The target is the chemotaxis protein CheW from a Planctomycetales bacterium: MVAMTQDRVCIGADEVQLVTFYCGDVLLGLRIEQVQEINRQTTVTPVPEASDFVSGAINLRGELATVIDLNKVLGLARPSITKKTRNVMVTQEKELIGLLVDSVSDIITVPVTDLVESPANVIGIDARFFQKVYVTPDNIVVLLELDEVIQQNE

The starting design is a 120-residue nanobody: EVQLVESGGGLVQPGGSLRLSCTTSTSNFRRYEMGWYRQAPGKQRELVASIILEVFPNYADSMKGRFTISRDNARNTVFLEMNNLTTEDTAVYYCNADTIPYGPGDRNYWGQGTQVTVSS

Modelled complex:
Amino acid sequence: MVAMTQDRVCIGADEVQLVTFYCGDVLLGLRIEQVQEINRQTTVTPVPEASDFVSGAINLRGELATVIDLNKVLGLARPSITKKTRNVMVTQEKELIGLLVDSVSDIITVPVTDLVESPANVIGIDARFFQKVYVTPDNIVVLLELDEVIQQNE
Amino acid sequence: EVQLVESGGGLVQPGGSLRLSCTTSTSNFRRYEMGWYRQAPGKQRELVASIILEVFPNYADSMKGRFTISRDNARNTVFLEMNNLTTEDTAVYYCNADTIPYGPGDRNYWGQGTQVTVSS
């Protein structure tokens, strides 16, 4: 399966690449295939009658994309917008959706067998928002469940 | 300290193309968001394009798909391909390297710039 390009790292079938990012002190991850774009468009247009978890909308090349305040969804402290703040753009059911995050961190390659099931509420986040974690001696990477995050806003 | 050296600027006719290069001195090239900014006379410096985590490019809306950012990690070099240039693209183009830390301390480095002049 892995296509070698200047833009992507080639991996084997028993490994996964995670794009990692922070909300507060929580290090989160998504599979790289789930991420379409990372951008700096943090100024949003308000969306009337949207849920409290929607930060607003942005215009990406003529298409509107809803931006979700991921800290709010996860019950974390609302951060100030800074120069490190990014939208991590994902696609769900053919719609482009942005996740507002405090900063991006790295792309890491991990063995699938190192992704373990998470004990409920181990890091102060509702376990419905993540099924798996990757544990290192220094930190825990929380694999985000996009379906749950997006359903929270519907 | 990270040094950035731009090249590839020059004089070009409207509708023409240029390729800018920026070579960095760092051994930790992949940890930087690399970017191209420009500053026209009397204007503030503005983002043209950036590339984060090696593989996610981002472009200013005004570029309208005319510019492409890319990087060669083996040569510690970032490129900007510029097509369909107009006189409004005349500016000094600066390479930028900005750290992507999840900890304290941002580091932000600039090159000396390379002049691009679009004139008939």

Numbering is sequential along each chain, with no antibody scheme. All structures and outcomes here are computed, not measured.

The nanobody sits mainly against the target's strands. From CDR2, Ile52 rests on target Ile38 and Val104, Leu53 on target Asp106 and Ile107, and Phe56 on target Val19, Val35, Glu37 and Ile38. CDR1 adds charge pairs: Arg30 and Arg31 with target Asp106, and Glu33 with target Arg40 and Arg86. In CDR3, Ile100 touches target Val104, Tyr102 touches target Ser105, and the binder's own Asp106 pairs with target Lys84.

## Step 1: Glu33Arg

The Glu33Arg variant is predicted to bind far worse than the starting baseline. Glu33 forms salt bridges with target Arg40 and Arg86, so an arginine here probably replaces attraction with repulsion. The variant cannot be placed reliably on the target.

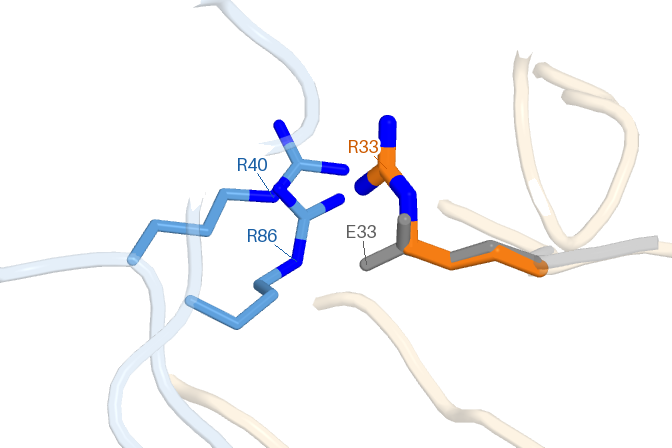
Glu33Arg laid onto the starting pose near target Arg40 and Arg86, with the old side chain gray, the new one orange and target residues blue. These views use one predicted model apiece and draw its polar contacts as dashes; the text counts only contacts that most of the models share.

## Step 2: Ile52Glu and Ile100Leu

In silico, Ile52Glu with Ile100Leu should lower affinity sharply. Glu52 gains a salt bridge with target Arg86 but leaves target Ile38, while Leu100 slips off target Val104. The new charge pair apparently cannot repay the lost hydrophobic packing.

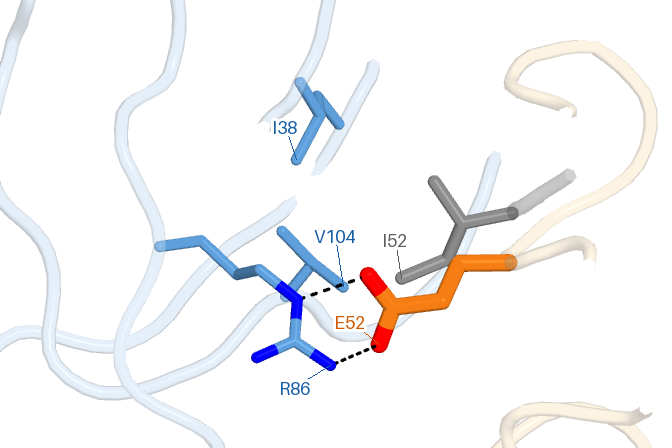
Ile52Glu beside target Ile38, Arg86 and Val104.

## Step 3: Pro101Arg and Pro104Ala

The variant with Pro101Arg and Pro104Ala is predicted to be affinity-enhancing and becomes the baseline. Pro101 only grazes target Lys84 and Val104, whereas Arg101 lies against target Ser105. Binder Arg30 also gains a hydrogen bond to the backbone of target Ile107. Binder position 104 makes no lasting contact either way, though removing prolines may let the loop settle differently.

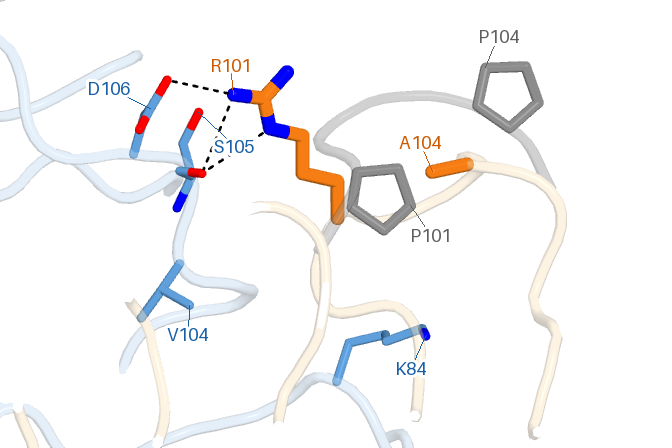
Pro101Arg and Pro104Ala with target Lys84, Val104, Ser105 and Asp106.

## Step 4: Phe56Leu and Asp98Tyr

If Phe56Leu and Asp98Tyr are made, binding is expected to be much poorer. In the baseline, Phe56 covers target Val19, Val35, Gln36 and Ile38, and Asp98 pairs with target Arg40 and Lys83. The variant has no dependable bound model, and losing either the ring or the charge could be responsible.

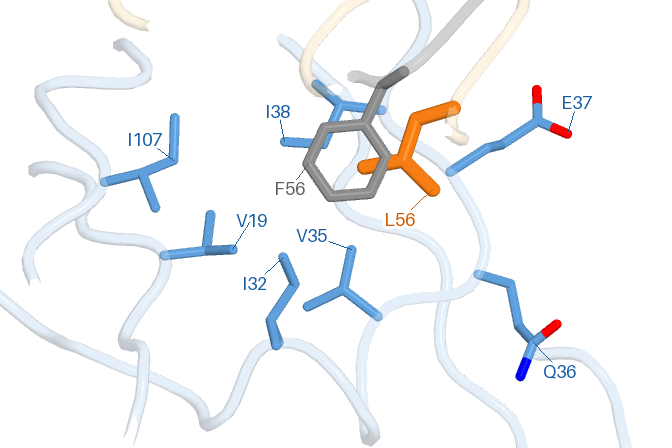
Phe56Leu among target Val19, Val35, Gln36 and Ile38.

## Step 5: Phe56Val and Arg101His

Once Phe56Val and Arg101His are introduced, the modelled interaction weakens greatly. Its geometry is too uncertain to read. Valine may be unable to cover the ring's hydrophobic patch, and histidine may not reproduce the arginine's contact with target Ser105.

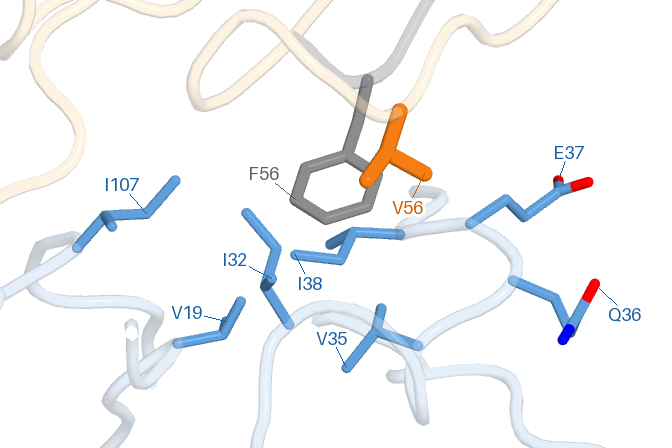
Phe56Val facing target Val19, Val35, Gln36 and Ile38.

## Step 6: Ile52Val and Thr99Phe

Introduced together, Ile52Val and Thr99Phe severely impair predicted binding. The shorter Val52 keeps target Ile38 but no longer reaches target Val104. Phe99 retains the backbone hydrogen bond to target Lys84 but loses the one made by threonine's hydroxyl. Either loss may matter.

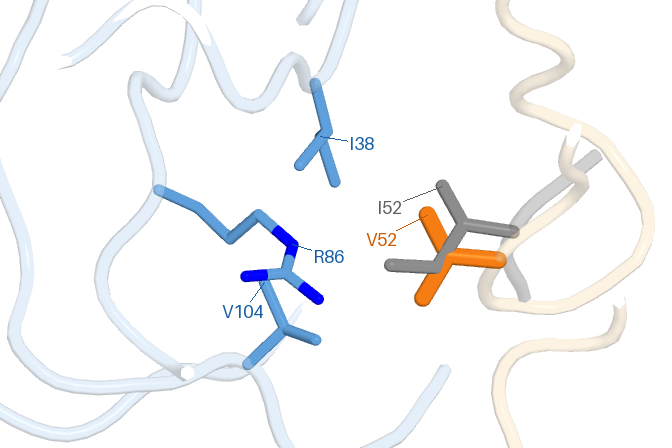
Ile52Val beside target Ile38, Arg86 and Val104.

## Step 7: Leu53Ala and Asp106Gly

The binder with Leu53Ala and Asp106Gly is expected to bind far worse. It gives up both the side chain lying on target Asp106 and Ile107 and the carboxylate paired with target Lys84. No trustworthy placement emerges to show which matters more.

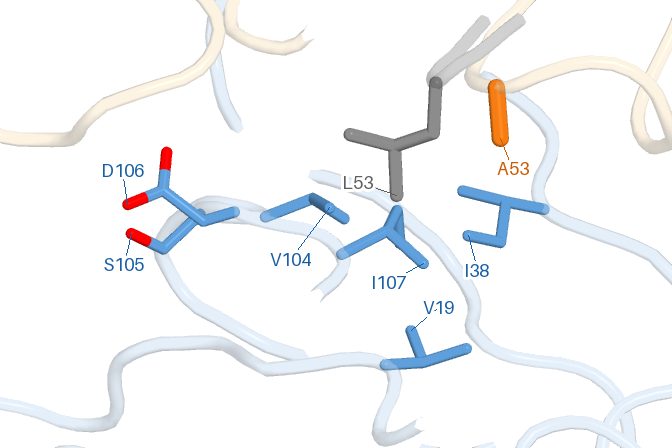
Leu53Ala near target Val104, Asp106 and Ile107.

## Step 8: Arg107Glu and Asn108Ser

In silico, Arg107Glu with Asn108Ser should raise affinity, and the pair joins the baseline. Neither position holds a stable target contact before or after, so the effect looks indirect. The backbones of binder Arg101 and Gly105 now hydrogen-bond to target Lys84, replacing the Thr99 backbone bond and the binder's Asp106 salt bridge. Phe56 also reaches target Ile32.

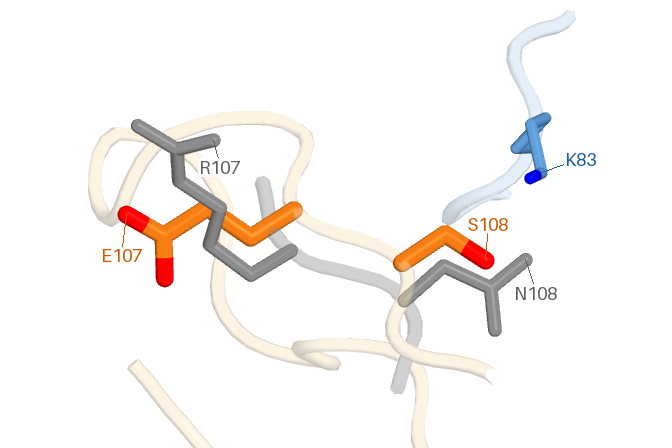
Arg107Glu and Asn108Ser with target Lys83.

## Step 9: Tyr102Ser

Tyr102Ser is predicted to be affinity-preserving, and the baseline keeps tyrosine. Tyr102 bonds to target Ser103 through its backbone, while Ser102 only brushes that area and binder Asp106 regains its salt bridge with target Lys84. The ring seems to contribute little.

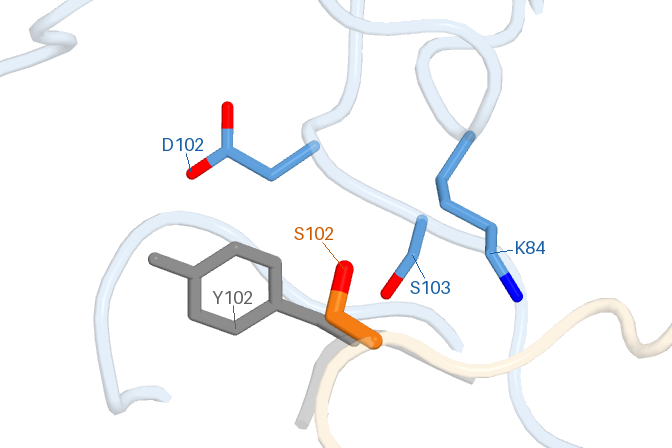
Tyr102Ser near target Lys84, Asp102 and Ser103.

## Step 10: Ile52Thr and Phe56Met

With Ile52Thr and Phe56Met, binding is expected to be much poorer. Ile52 lies on target Ile38, Arg86 and Val104, and Phe56 on target Val19, Ile32, Val35 and Ile38. The variant finds no convincing position, perhaps because polar threonine and flexible methionine fit this largely hydrophobic surface less well.

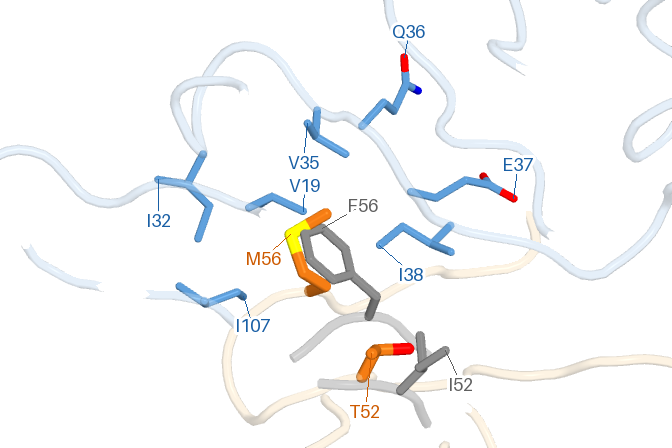
Phe56Met and Ile52Thr with target Val19, Ile32, Val35 and Ile38.

## Step 11: Leu53Thr and Arg101Leu

Once Leu53Thr and Arg101Leu are introduced, the computed interaction weakens greatly. Leu53 spans target Val104, Asp106 and Ile107, but the shorter threonine reaches only Ile107. Leu101 keeps the backbone bond to target Lys84 yet loses target Ser105. Reduced packing at either site could explain the drop.

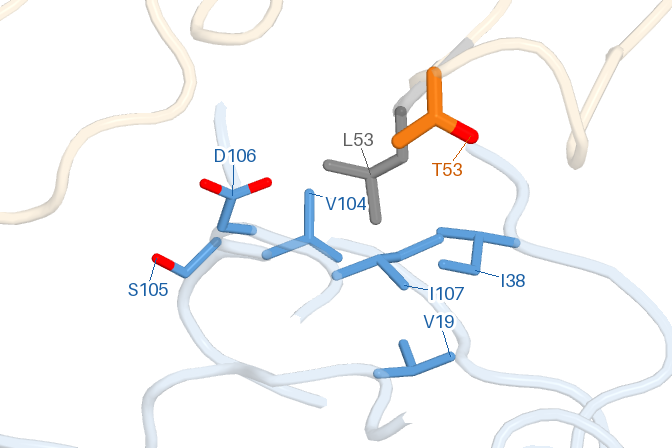
Leu53Thr near target Val104, Asp106 and Ile107.

## Step 12: Tyr102Arg

When introduced alone, Tyr102Arg improves predicted binding and enters the baseline. In place of tyrosine's backbone bond to target Ser103, Arg102 rests on target Tyr22, hydrogen-bonds to the backbone of target Gly24 and forms a salt bridge with target Asp25. Its length and positive charge appear to engage an acidic loop that neither tyrosine nor serine uses.

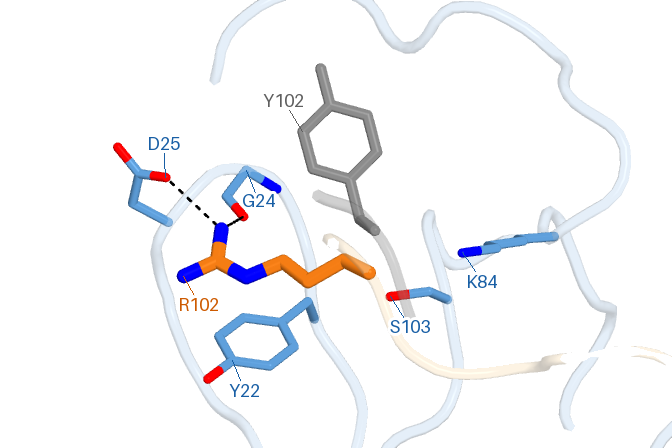
Tyr102Arg with target Tyr22, Gly24, Asp25 and Ser103.

## Step 13: Phe56Thr and Ala104Glu

The variant with Phe56Thr and Ala104Glu is predicted to bind far worse. Thr56 abandons the ring's hydrophobic patch and merely skims target Gln36 and Glu37. Glu104, like alanine, hardly meets target Lys84. The missing ring is the likelier cause, although it is not isolated.

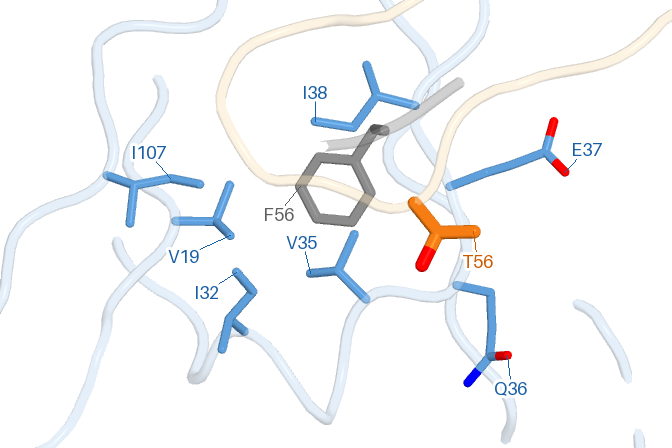
Phe56Thr among target Val19, Ile32 and Val35 through Ile38.

## Step 14: Glu33Gln and Leu53Tyr

In silico, Glu33Gln with Leu53Tyr should lower affinity steeply. Neutral Gln33 trades the salt bridges with target Arg40 and Arg86 for a hydrogen bond to Arg86. Tyr53 keeps leucine's partners and adds target Ser105, but binder Arg30 loses target Asp106 and Ile107. The lost charge pairs probably outweigh the added contact.

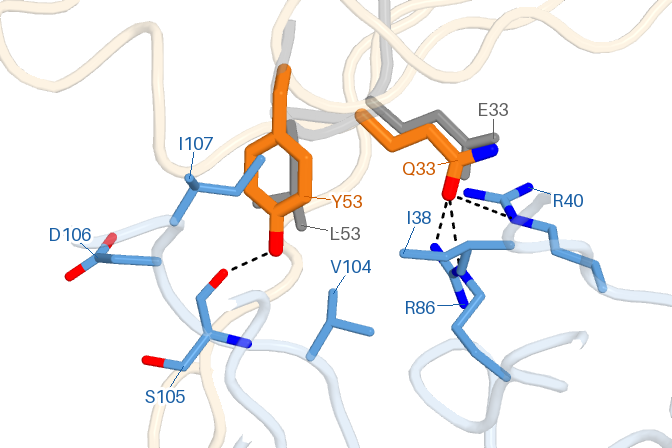
Leu53Tyr and Glu33Gln with target Arg40, Arg86, Ser105, Asp106 and Ile107.

## Step 15: Leu53Asn and Ile100His

Leu53Asn with Ile100His is predicted to be strongly affinity-lowering. Asn53 holds target Ile107 but loses target Asp106, and His100 only grazes target Val104, where isoleucine sits steadily. Binder Arg30 again loses its partners. Polar side chains seem poor replacements for this aliphatic pair.

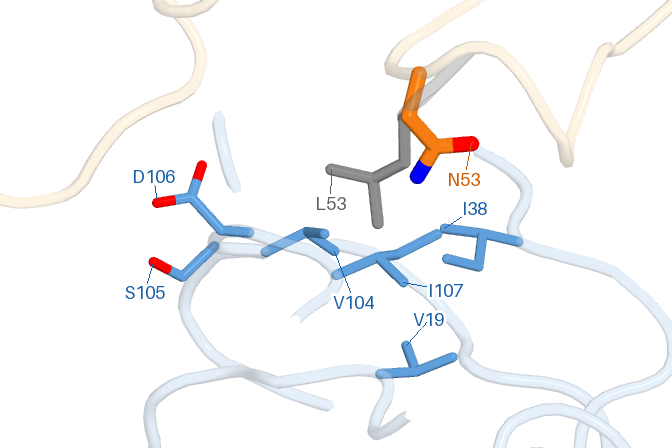
Leu53Asn near target Val104, Asp106 and Ile107.

## The resulting design

The best design is the baseline from step 12, carrying Pro101Arg, Tyr102Arg, Pro104Ala, Arg107Glu and Asn108Ser. It is predicted to bind far better than the start, and its interface is modelled with confidence.

Its sequence is: EVQLVESGGGLVQPGGSLRLSCTTSTSNFRRYEMGWYRQAPGKQRELVASIILEVFPNYADSMKGRFTISRDNARNTVFLEMNNLTTEDTAVYYCNADTIRRGAGDESYWGQGTQVTVSS

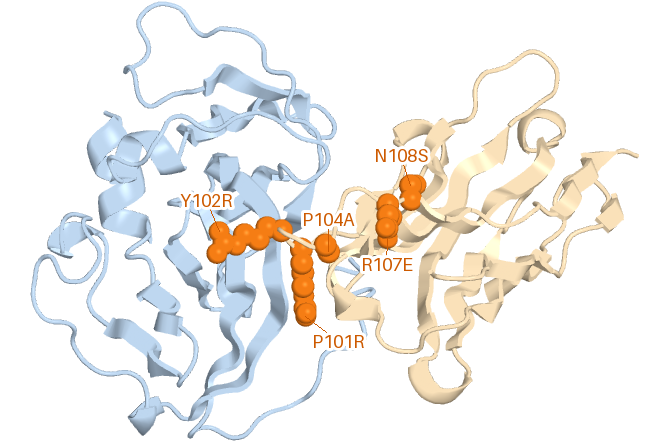
The final complex, with the target pale blue, the binder pale orange and side chains that differ from the start as orange spheres.

## What this target wants

The predictions favor a hydrophobic core on the binder: aliphatic Ile52, Leu53 and Ile100 over target Ile38, Val104 and Ile107, and aromatic Phe56 over target Val19, Ile32, Val35 and Ile38. Around it they favor complementary charges, with binder Glu33 facing target Arg40 and Arg86, Asp98 facing target Arg40, and Arg30 and Arg101 facing target Asp106.

The predicted gains come from CDR3. Arginine at 102, reaching target Asp25, is the only one isolated. Replacing the prolines and introducing Glu107 with Ser108 each help as pairs, and the resulting loop holds target Lys84 through its backbone.

The predictions argue against reversing the charge at binder position 33 and against making the core smaller or more polar. Every core change comes with a second substitution, so that warning rests on a consistent pattern rather than on single-residue tests.